The target is an acetyltransferase (GNAT) family protein from Rhodobacterales.

Target sequence: MSRLLTAILKAKNSPRPSAPEDVLARYIEDPDRIACTLAEAGGEVIGFQSLKRARAGNPYGVTPGWGIIGTYVDANHNGRGIGRRLFDVSHRAAIEAGLPAIDASIGHANTGGQAYYEAMGFRNYGETPSAVMKKFTLS

Starting nanobody, numbered sequentially along its chain: QLQLVESGGGLVQAGGSLRLSCTASGSTNDAGWFRQGPGKEREFVASIYVGNGETYYVDSVKGRFTISRDNAKNTLYLQMNSLKSEDTAVYYCAAFTSRGGKRGFHWGKGTRVTVSS

Co-folded model of the target and the binder:
């Protein structure tokens, strides 16, 4: 997965993704994408963070115009500040895009993910049956 | 608005099984089960995530409970096996609907499950 993400994202620096892995291609090809940020160590992808703009009528009910964020960090590299460095880039991209806030949707049982977003400054603002909803306010 | 009706609760001996059902009056996109035991706060039990069909469980029920969904019938199920006295609670169906970009969280009235030793 990590090496695969690196290959897809390096190909994304060209106009067309070349990899067969459709999961990451969905993030890269999303027309609402603001940023897809990659963390590497020794040439291997060890983390990934995606930021996109919420559409009117999106199925999650996120306020249109907010950011929607998703994060992956390789478990073997936890505690190395990777997630904070990923968010520094995404936060800057959110400011440049003029976003008023960013939504993070985290599974109720995903206590690590919830703690991560709290540490980045996200705070609870709602929930769904599948997720705790946290926001980061920019304006 | 969206109505959620639970059924299938009752009295069962430890080690037994029950299947809970929750029928919604309209389409739902995200659905799950929560429970509230005597003197406890309501806690998450299981959910099924709309975007990719993934299921999530609290650790204490993994391997014993199975959540599933019949979208054609707007019905959510919780198969509960190997029941323990600790599973005694009122079980609440919960669902999320999307309406013009607004969140809509809905609760059922609950169905009581009692597990006797």
């Amino acid at each position: 997965m990590s090496r695969l993400l690196t290959a897809i994202l390096k190909a994304k620096n060209s106009p067309r993704p070349s990899a067969p892995e459709d999961v990451l291609a969905r993030y890269i090809e999303d027309p609402d994408r603001i940023a897809c940020t990659l963390a590497e160590a020794g040439g291997e992808v060890i983390g990934f963070q995606s930021l996109k703009r919420a559409r009117a009528g999106n199925p999650y009910g996120v306020t249109p115009g907010w950011g929607i964020i998703g994060t992956y960090v390789d478990a073997n590299h936890n505690g190395r500040g990777i997630g904070r460095r990923l968010f520094d880039v995404s936060h800057r991209a959110a400011i440049e895009a003029g976003l008023p806030a960013i939504d993070a949707s985290i599974g109720h049982a995903n206590t690590g993910g919830q703690a991560y977003y709290e540490a980045m400054g996200f705070r609870n603002y709602g929930e769904t049956p599948s997720a705790v909803m946290k926001k980061f306010t920019l304006s | 608005q969206l109505q959620l009706v639970e059924s299938g609760g009752g009295l069962v001996q430890a080690g037994g099984s029950l299947r809970l059902s929750c029928t919604a009056s309209g389409s739902t996109n995200d659905a799950g089960w929560f429970r509230q035991g005597p003197g406890k706060e309501r806690e998450f039990v299981a959910s099924i995530y709309v975007g990719n069909g993934e299921t999530y469980y609290v650790d204490s029920v993994k391997g014993r409970f199975t959540i599933s969904r019949d979208n054609a019938k707007n019905t959510l199920y919780l198969q509960m096996n190997s029941l323990k006295s600790e599973d005694t609670a009122v079980y609440y169906c919960a669902a999320f609907t999307s309406r013009g970009g607004k969140r809509g969280f809905h609760w059922g009235k609950g169905t009581r499950v009692t597990v006797s030793s």

Every structure and binding outcome here is computed, and none is measured.

## Position 105

Can lysine in place of the nanobody's Phe105 be regarded as beneficial for binding? No, it is predicted to be detrimental. Phenylalanine rests against the target's Glu127, Thr128 and Pro129, where a strand runs into a loop. With lysine, the nanobody cannot be placed reliably, suggesting that nonpolar packing matters more here than a positive charge near the glutamate. The starting sequence remains the working design.

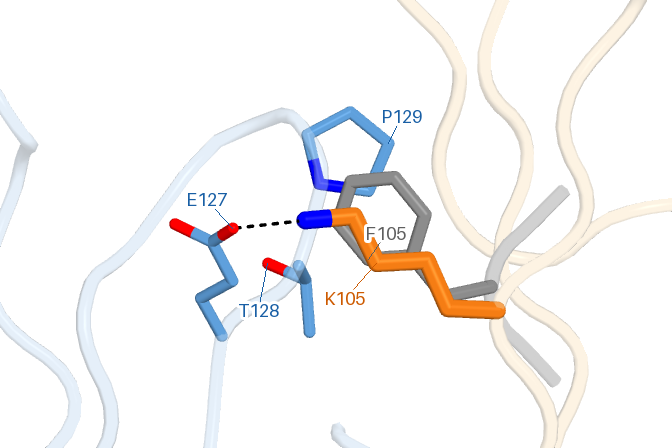
Lysine (orange) in place of Phe105 (gray), beside target Glu127, Thr128 and Pro129 (blue). Dashes in these pictures mark polar contacts in a single prediction; the text follows the consensus of the predictions, so the two can differ.

## Position 30

If valine in place of the nanobody's Asp30 were the only difference, would binding stay the same? No, it is expected to decrease. Aspartate hydrogen-bonds to target Thr128 and Ser130, including the serine's backbone. Valine's side chain cannot accept hydrogen bonds, which may be why this candidate finds no convincing fit.

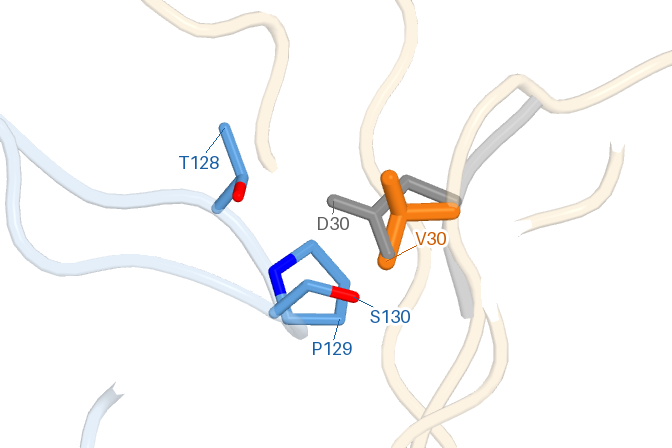
Valine in place of Asp30, overlaid on the earlier pose beside target Thr128, Pro129 and Ser130.

## Position 31

Is binding impaired by methionine in place of the nanobody's Ala31? Not at all; predicted binding is enhanced. Both residues merely graze target Pro129, so direct contact does not explain the gain. Elsewhere, nanobody Ser47 now meets that proline and nanobody Arg103 hydrogen-bonds to target Thr63, while nanobody Phe34 loses its packing against target His108. Met31 joins the working design.

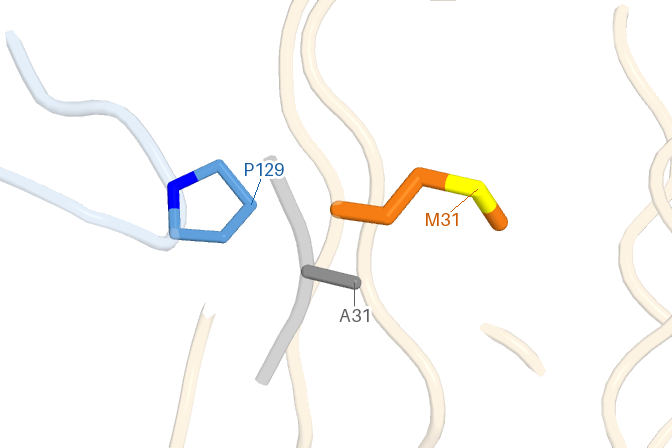
Methionine in place of Ala31, near target Pro129.

## Position 48

Does asparagine in place of the nanobody's Ile48 help it engage the target? No, modelled binding suffers. Either side chain only brushes target Ser130. The nanobody's Phe96 gains contact with target Gly61, but its Arg103 loses the bond to target Thr63. The harm may be indirect, with a polar residue disturbing the nanobody's own packing.

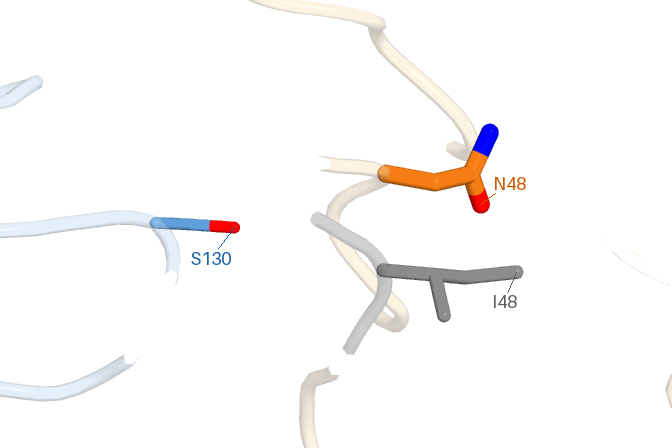
Asparagine in place of Ile48, near target Ser130.

## Position 96

Would binding hold steady with leucine in place of the nanobody's Phe96? No, it is predicted to fall sharply. The ring lies against target Thr128, and the leucine candidate has no dependable docking position. Hydrophobic character alone seems insufficient in this working design, and shape may matter too.

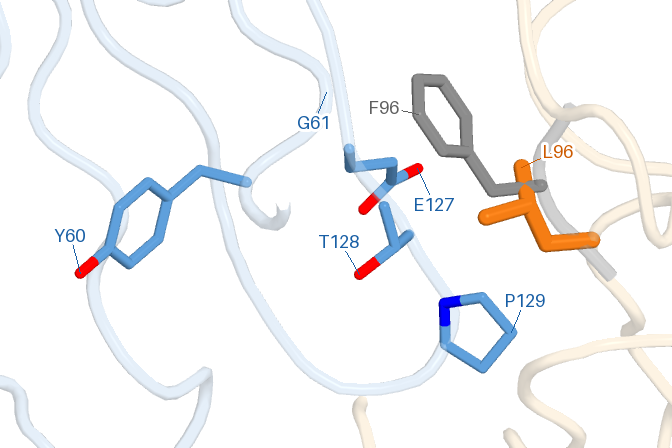
Leucine in place of Phe96, among target Tyr60, Gly61, Thr128 and Pro129.

## Positions 30, 47 and 96

Is binding impaired when the nanobody has glutamine in place of Asp30, lysine in place of Ser47 and serine in place of Phe96? Yes, severely, according to the prediction. Asp30 and Ser47 both hydrogen-bond to target Ser130, while Phe96 leans on target Thr128. No credible complex emerges with all three replaced, though the blame cannot be divided.

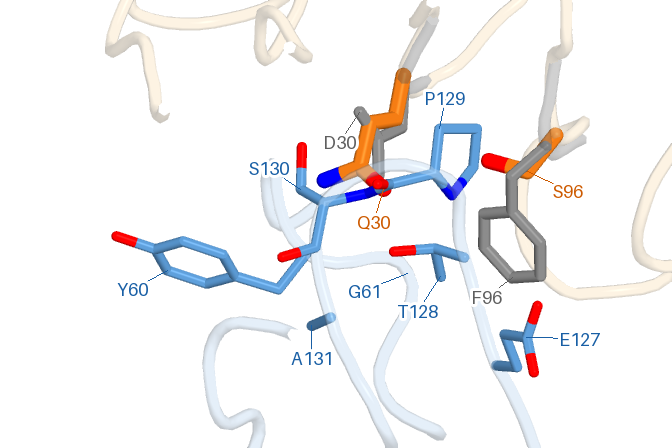
Glutamine in place of Asp30 and serine in place of Phe96, overlaid on the earlier pose near target Thr128, Pro129 and Ser130.

## Positions 30, 31 and 54

Does the nanobody benefit from tyrosine in place of Asp30, valine in place of Met31 and methionine in place of Glu54? No, computed binding is far worse, and its placement becomes uncertain. Met31 only skims target Pro129, as Glu54 does target Tyr60. That makes the loss of aspartate's hydrogen bonds a plausible cause, although the other changes may contribute.

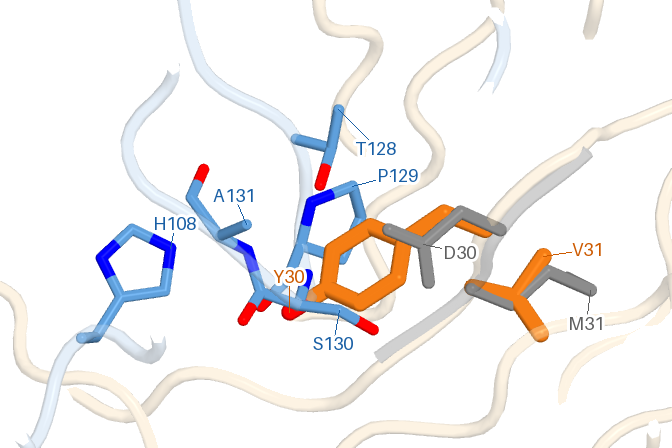
Tyrosine in place of Asp30 and valine in place of Met31, overlaid on the earlier pose near target Thr128, Pro129 and Ser130.

## Position 49

If threonine in place of the nanobody's Tyr49 were the only change, would binding be the same? No, it is expected to drop steeply. Tyrosine touches two target loops, at Tyr60 and Ser130. Threonine is probably too short to span them, and no well-defined complex results.

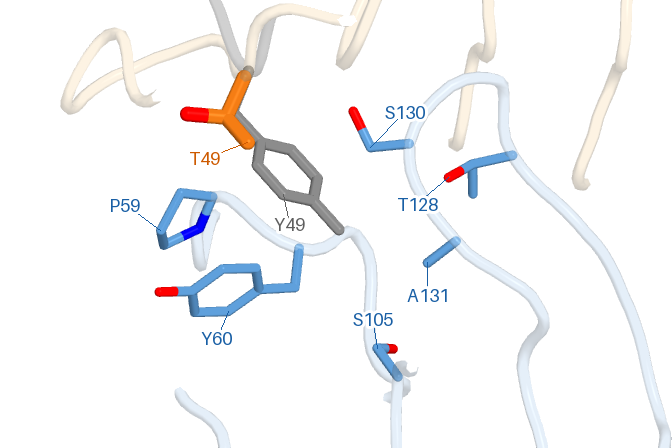
Threonine in place of Tyr49, overlaid on the earlier pose near target Tyr60 and Ser130.

## Position 105 revisited

Does methionine in place of the nanobody's Phe105 impair binding? On the contrary, predicted binding improves. Methionine keeps the packing against target Glu127, Thr128 and Pro129. Nanobody Phe96 also reaches target Met133, although nanobody Arg103 lets go of target Thr63. Taken with the lysine result, this suggests that the site suits a nonpolar side chain but needs no ring. The working design now carries Met31 and Met105.

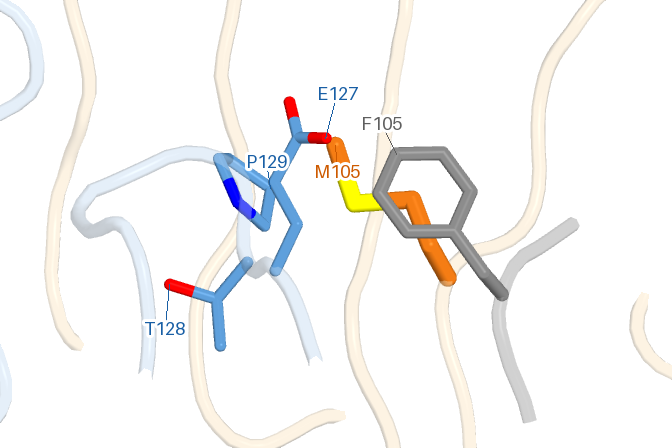
Methionine in place of Phe105, beside target Glu127, Thr128 and Pro129.

## Positions 30, 47 and 96 revisited

Can asparagine in place of Asp30, aspartate in place of Ser47 and methionine in place of Phe96 be counted as helpful to the nanobody? No, together they are predicted to be highly detrimental. The original trio bonds to target Thr128 and Ser130 and contacts target Pro129 and Met133, whereas the new one gives no trustworthy arrangement. Moving the negative charge may upset those bonds, but no change is tested alone.

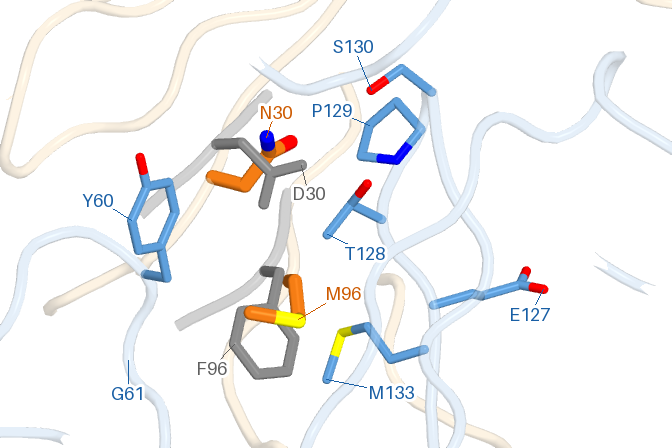
Methionine in place of Phe96 and asparagine in place of Asp30, near target Thr128, Ser130 and Met133.

## Positions 47, 94 and 103

Would the nanobody bind equally well with aspartate in place of Ser47, leucine in place of Ala94 and proline in place of Arg103? No, modelled binding decreases greatly, with no clear docking position. Serine bonds to target Ser130, alanine lightly touches target Pro129, and arginine bonds to the backbone of target Gly61. Altered charge, added bulk or proline's rigidity could each be responsible.

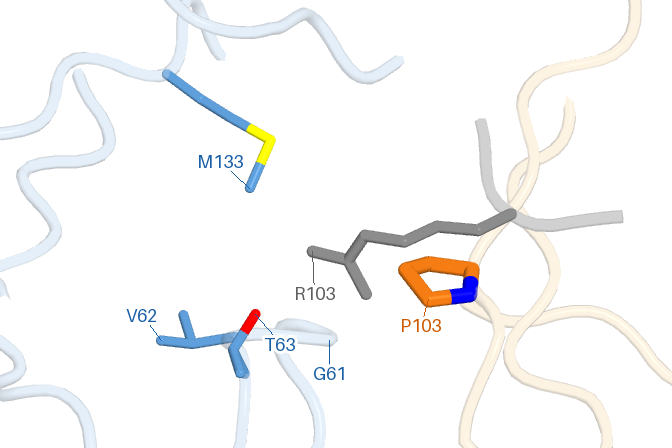
Proline in place of Arg103, overlaid on the earlier pose near target Gly61, Val62, Thr63 and Met133.

## Positions 29, 96 and 98

Is binding impaired when the nanobody has tyrosine in place of Asn29, glycine in place of Phe96 and isoleucine in place of Ser98? Not at all; it is predicted to strengthen. Asparagine only skirts the target loop from Asn58 to Gly61, whereas tyrosine hydrogen-bonds to its backbone at Pro59. Glycine gives up the ring's packing on target Thr128 and Met133, and isoleucine keeps serine's contact with target Gly61.

The nanobody also shifts. Its Arg103 gains a salt bridge to the target's Asp103, a hydrogen bond to target Ser105 and packing against target Gly61. In exchange, its Asp30, Ser47 and Tyr49 lose contacts with target Thr128, Pro129 and Tyr60, respectively. Removing the side chain at 96 may permit a fit that leucine does not, but no single change can take the credit. All three enter the working design.

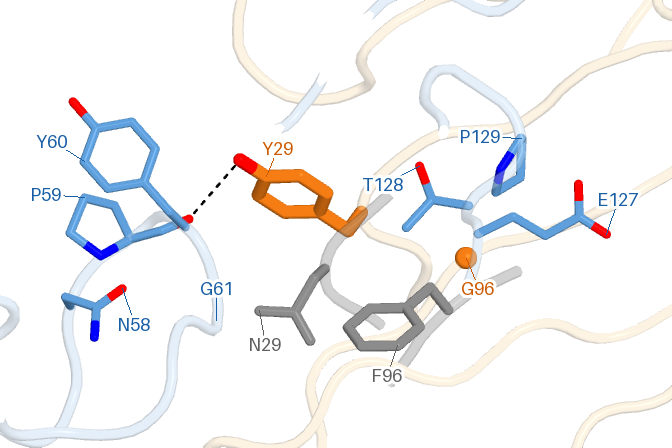
Glycine in place of Phe96 and tyrosine in place of Asn29, near target Pro59, Gly61, Thr128 and Pro129.

## Position 29

Is glutamine in place of the nanobody's Tyr29 beneficial? No, it is predicted to be inconsequential. Glutamine makes no lasting target contact, while nanobody Arg103 picks up packing against target Val62. The bond to target Pro59 therefore looks dispensable, though the working design keeps tyrosine.

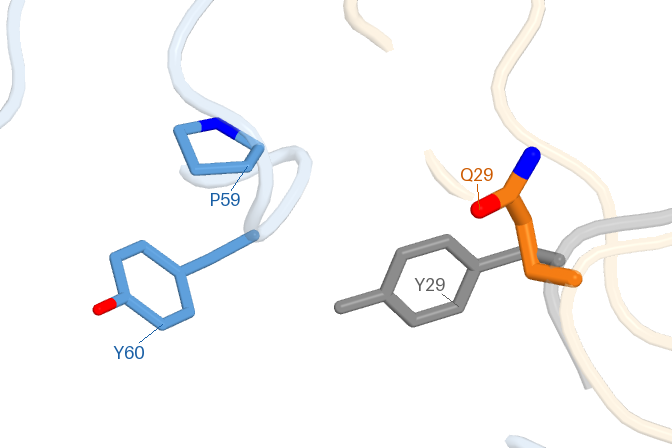
Glutamine in place of Tyr29, near target Pro59 and Tyr60.

## Position 103

Would binding stay the same with serine in place of the nanobody's Arg103? No, it is expected to decrease. Arginine pairs with target Asp103, hydrogen-bonds to target Gly61, Ser105 and Tyr125, and lies against target Met133. Serine, short and uncharged, keeps none of this. The nanobody shifts, regaining contacts with target Thr128 and Tyr60 but losing others at target Pro59 and Gly61, apparently a poor trade.

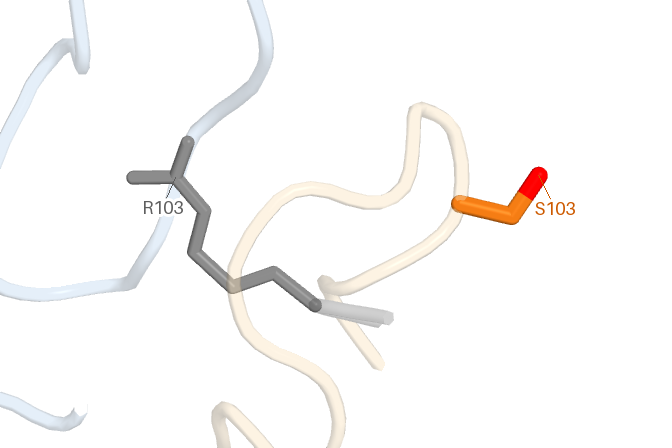
Serine in place of Arg103, with the earlier nanobody overlaid on the new pose.

## Position 101

Is binding impaired by threonine in place of the nanobody's Gly101? Yes, predicted binding weakens. Glycine hardly reaches target Gly61, while threonine settles against target Trp66. However, the pose moves, and nanobody Arg103 loses its salt bridge, its bond to target Ser105 and its packing on target Gly61. Contacts gained at target Tyr125, Thr128 and Pro129 seem not to compensate.

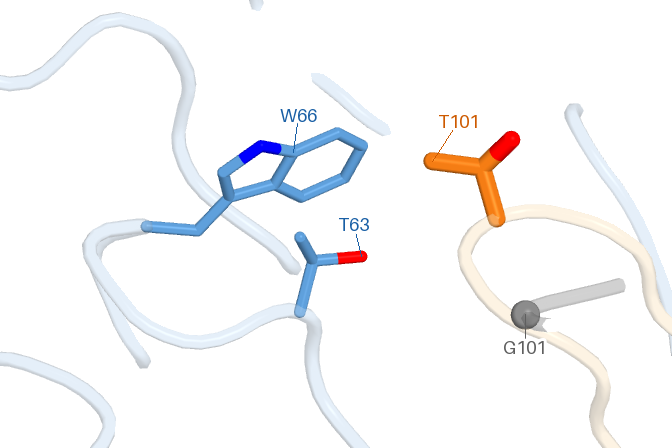
Threonine in place of Gly101 near target Thr63 and Trp66, with the earlier nanobody overlaid on the new pose.

## Positions 30, 52 and 56

Does the nanobody gain from phenylalanine in place of Asp30, isoleucine in place of Asn52 and glutamine in place of Tyr56? No, computed binding is much worse, and no reliable complex forms. Neither Asn52 nor Tyr56 consistently touches the target, so suspicion falls on losing aspartate's bonds to target Ser130, though this candidate does not isolate that change.

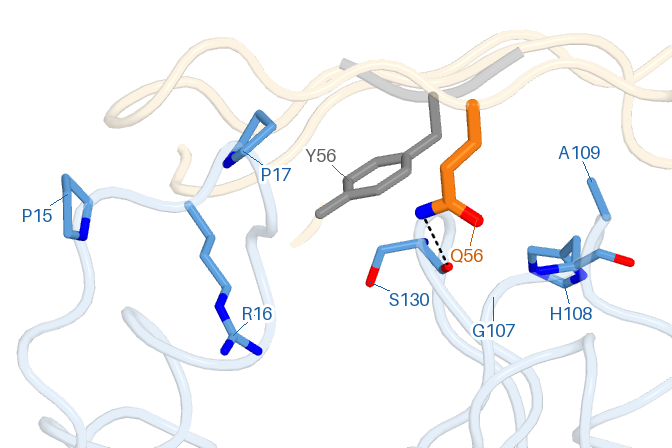
Glutamine in place of Tyr56, with target Arg16, His108, Ala109 and Ser130.

## What this target wants

The best design carries Tyr29, Met31, Gly96, Ile98 and Met105. It is predicted to bind far better than the starting nanobody, through a confidently modelled interface.

Final sequence: QLQLVESGGGLVQAGGSLRLSCTASGSTYDMGWFRQGPGKEREFVASIYVGNGETYYVDSVKGRFTISRDNAKNTLYLQMNSLKSEDTAVYYCAAGTIRGGKRGMHWGKGTRVTVSS

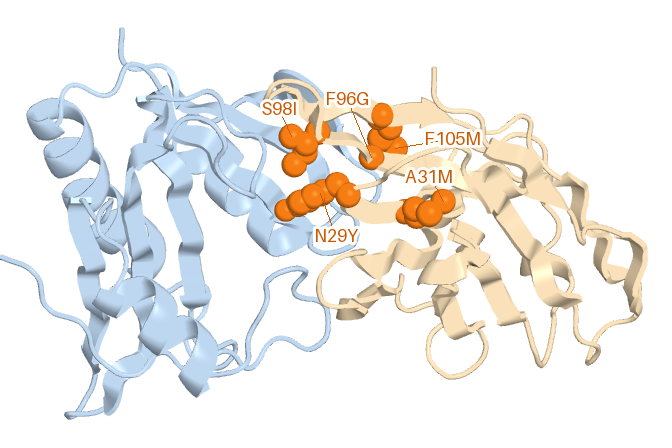
The final complex, with the target pale blue, the nanobody pale orange and the changed side chains as orange spheres.

The predictions favor a close grip on the target's Pro129 and Ser130. On the nanobody, that means aspartate at 30 and a small hydroxyl side chain at 47 for hydrogen bonds, an aromatic ring at 49, and nonpolar methionine at 105. The case for Ser47 is less certain, since it changes only in combinations. Nanobody Phe34 and Phe44 cover target His108, though neither is varied.

They also favor a long, positive arginine at nanobody position 103, reaching the target's Asp103 and Ser105 in the pose that comes with Tyr29, Gly96 and Ile98 together. Methionine is preferred to alanine at 31, and position 29 tolerates glutamine.

The nanobody changes they argue against are replacing Asp30, shortening Tyr49 or Arg103, and introducing asparagine at 48, leucine at 96, threonine at 101 or lysine at 105.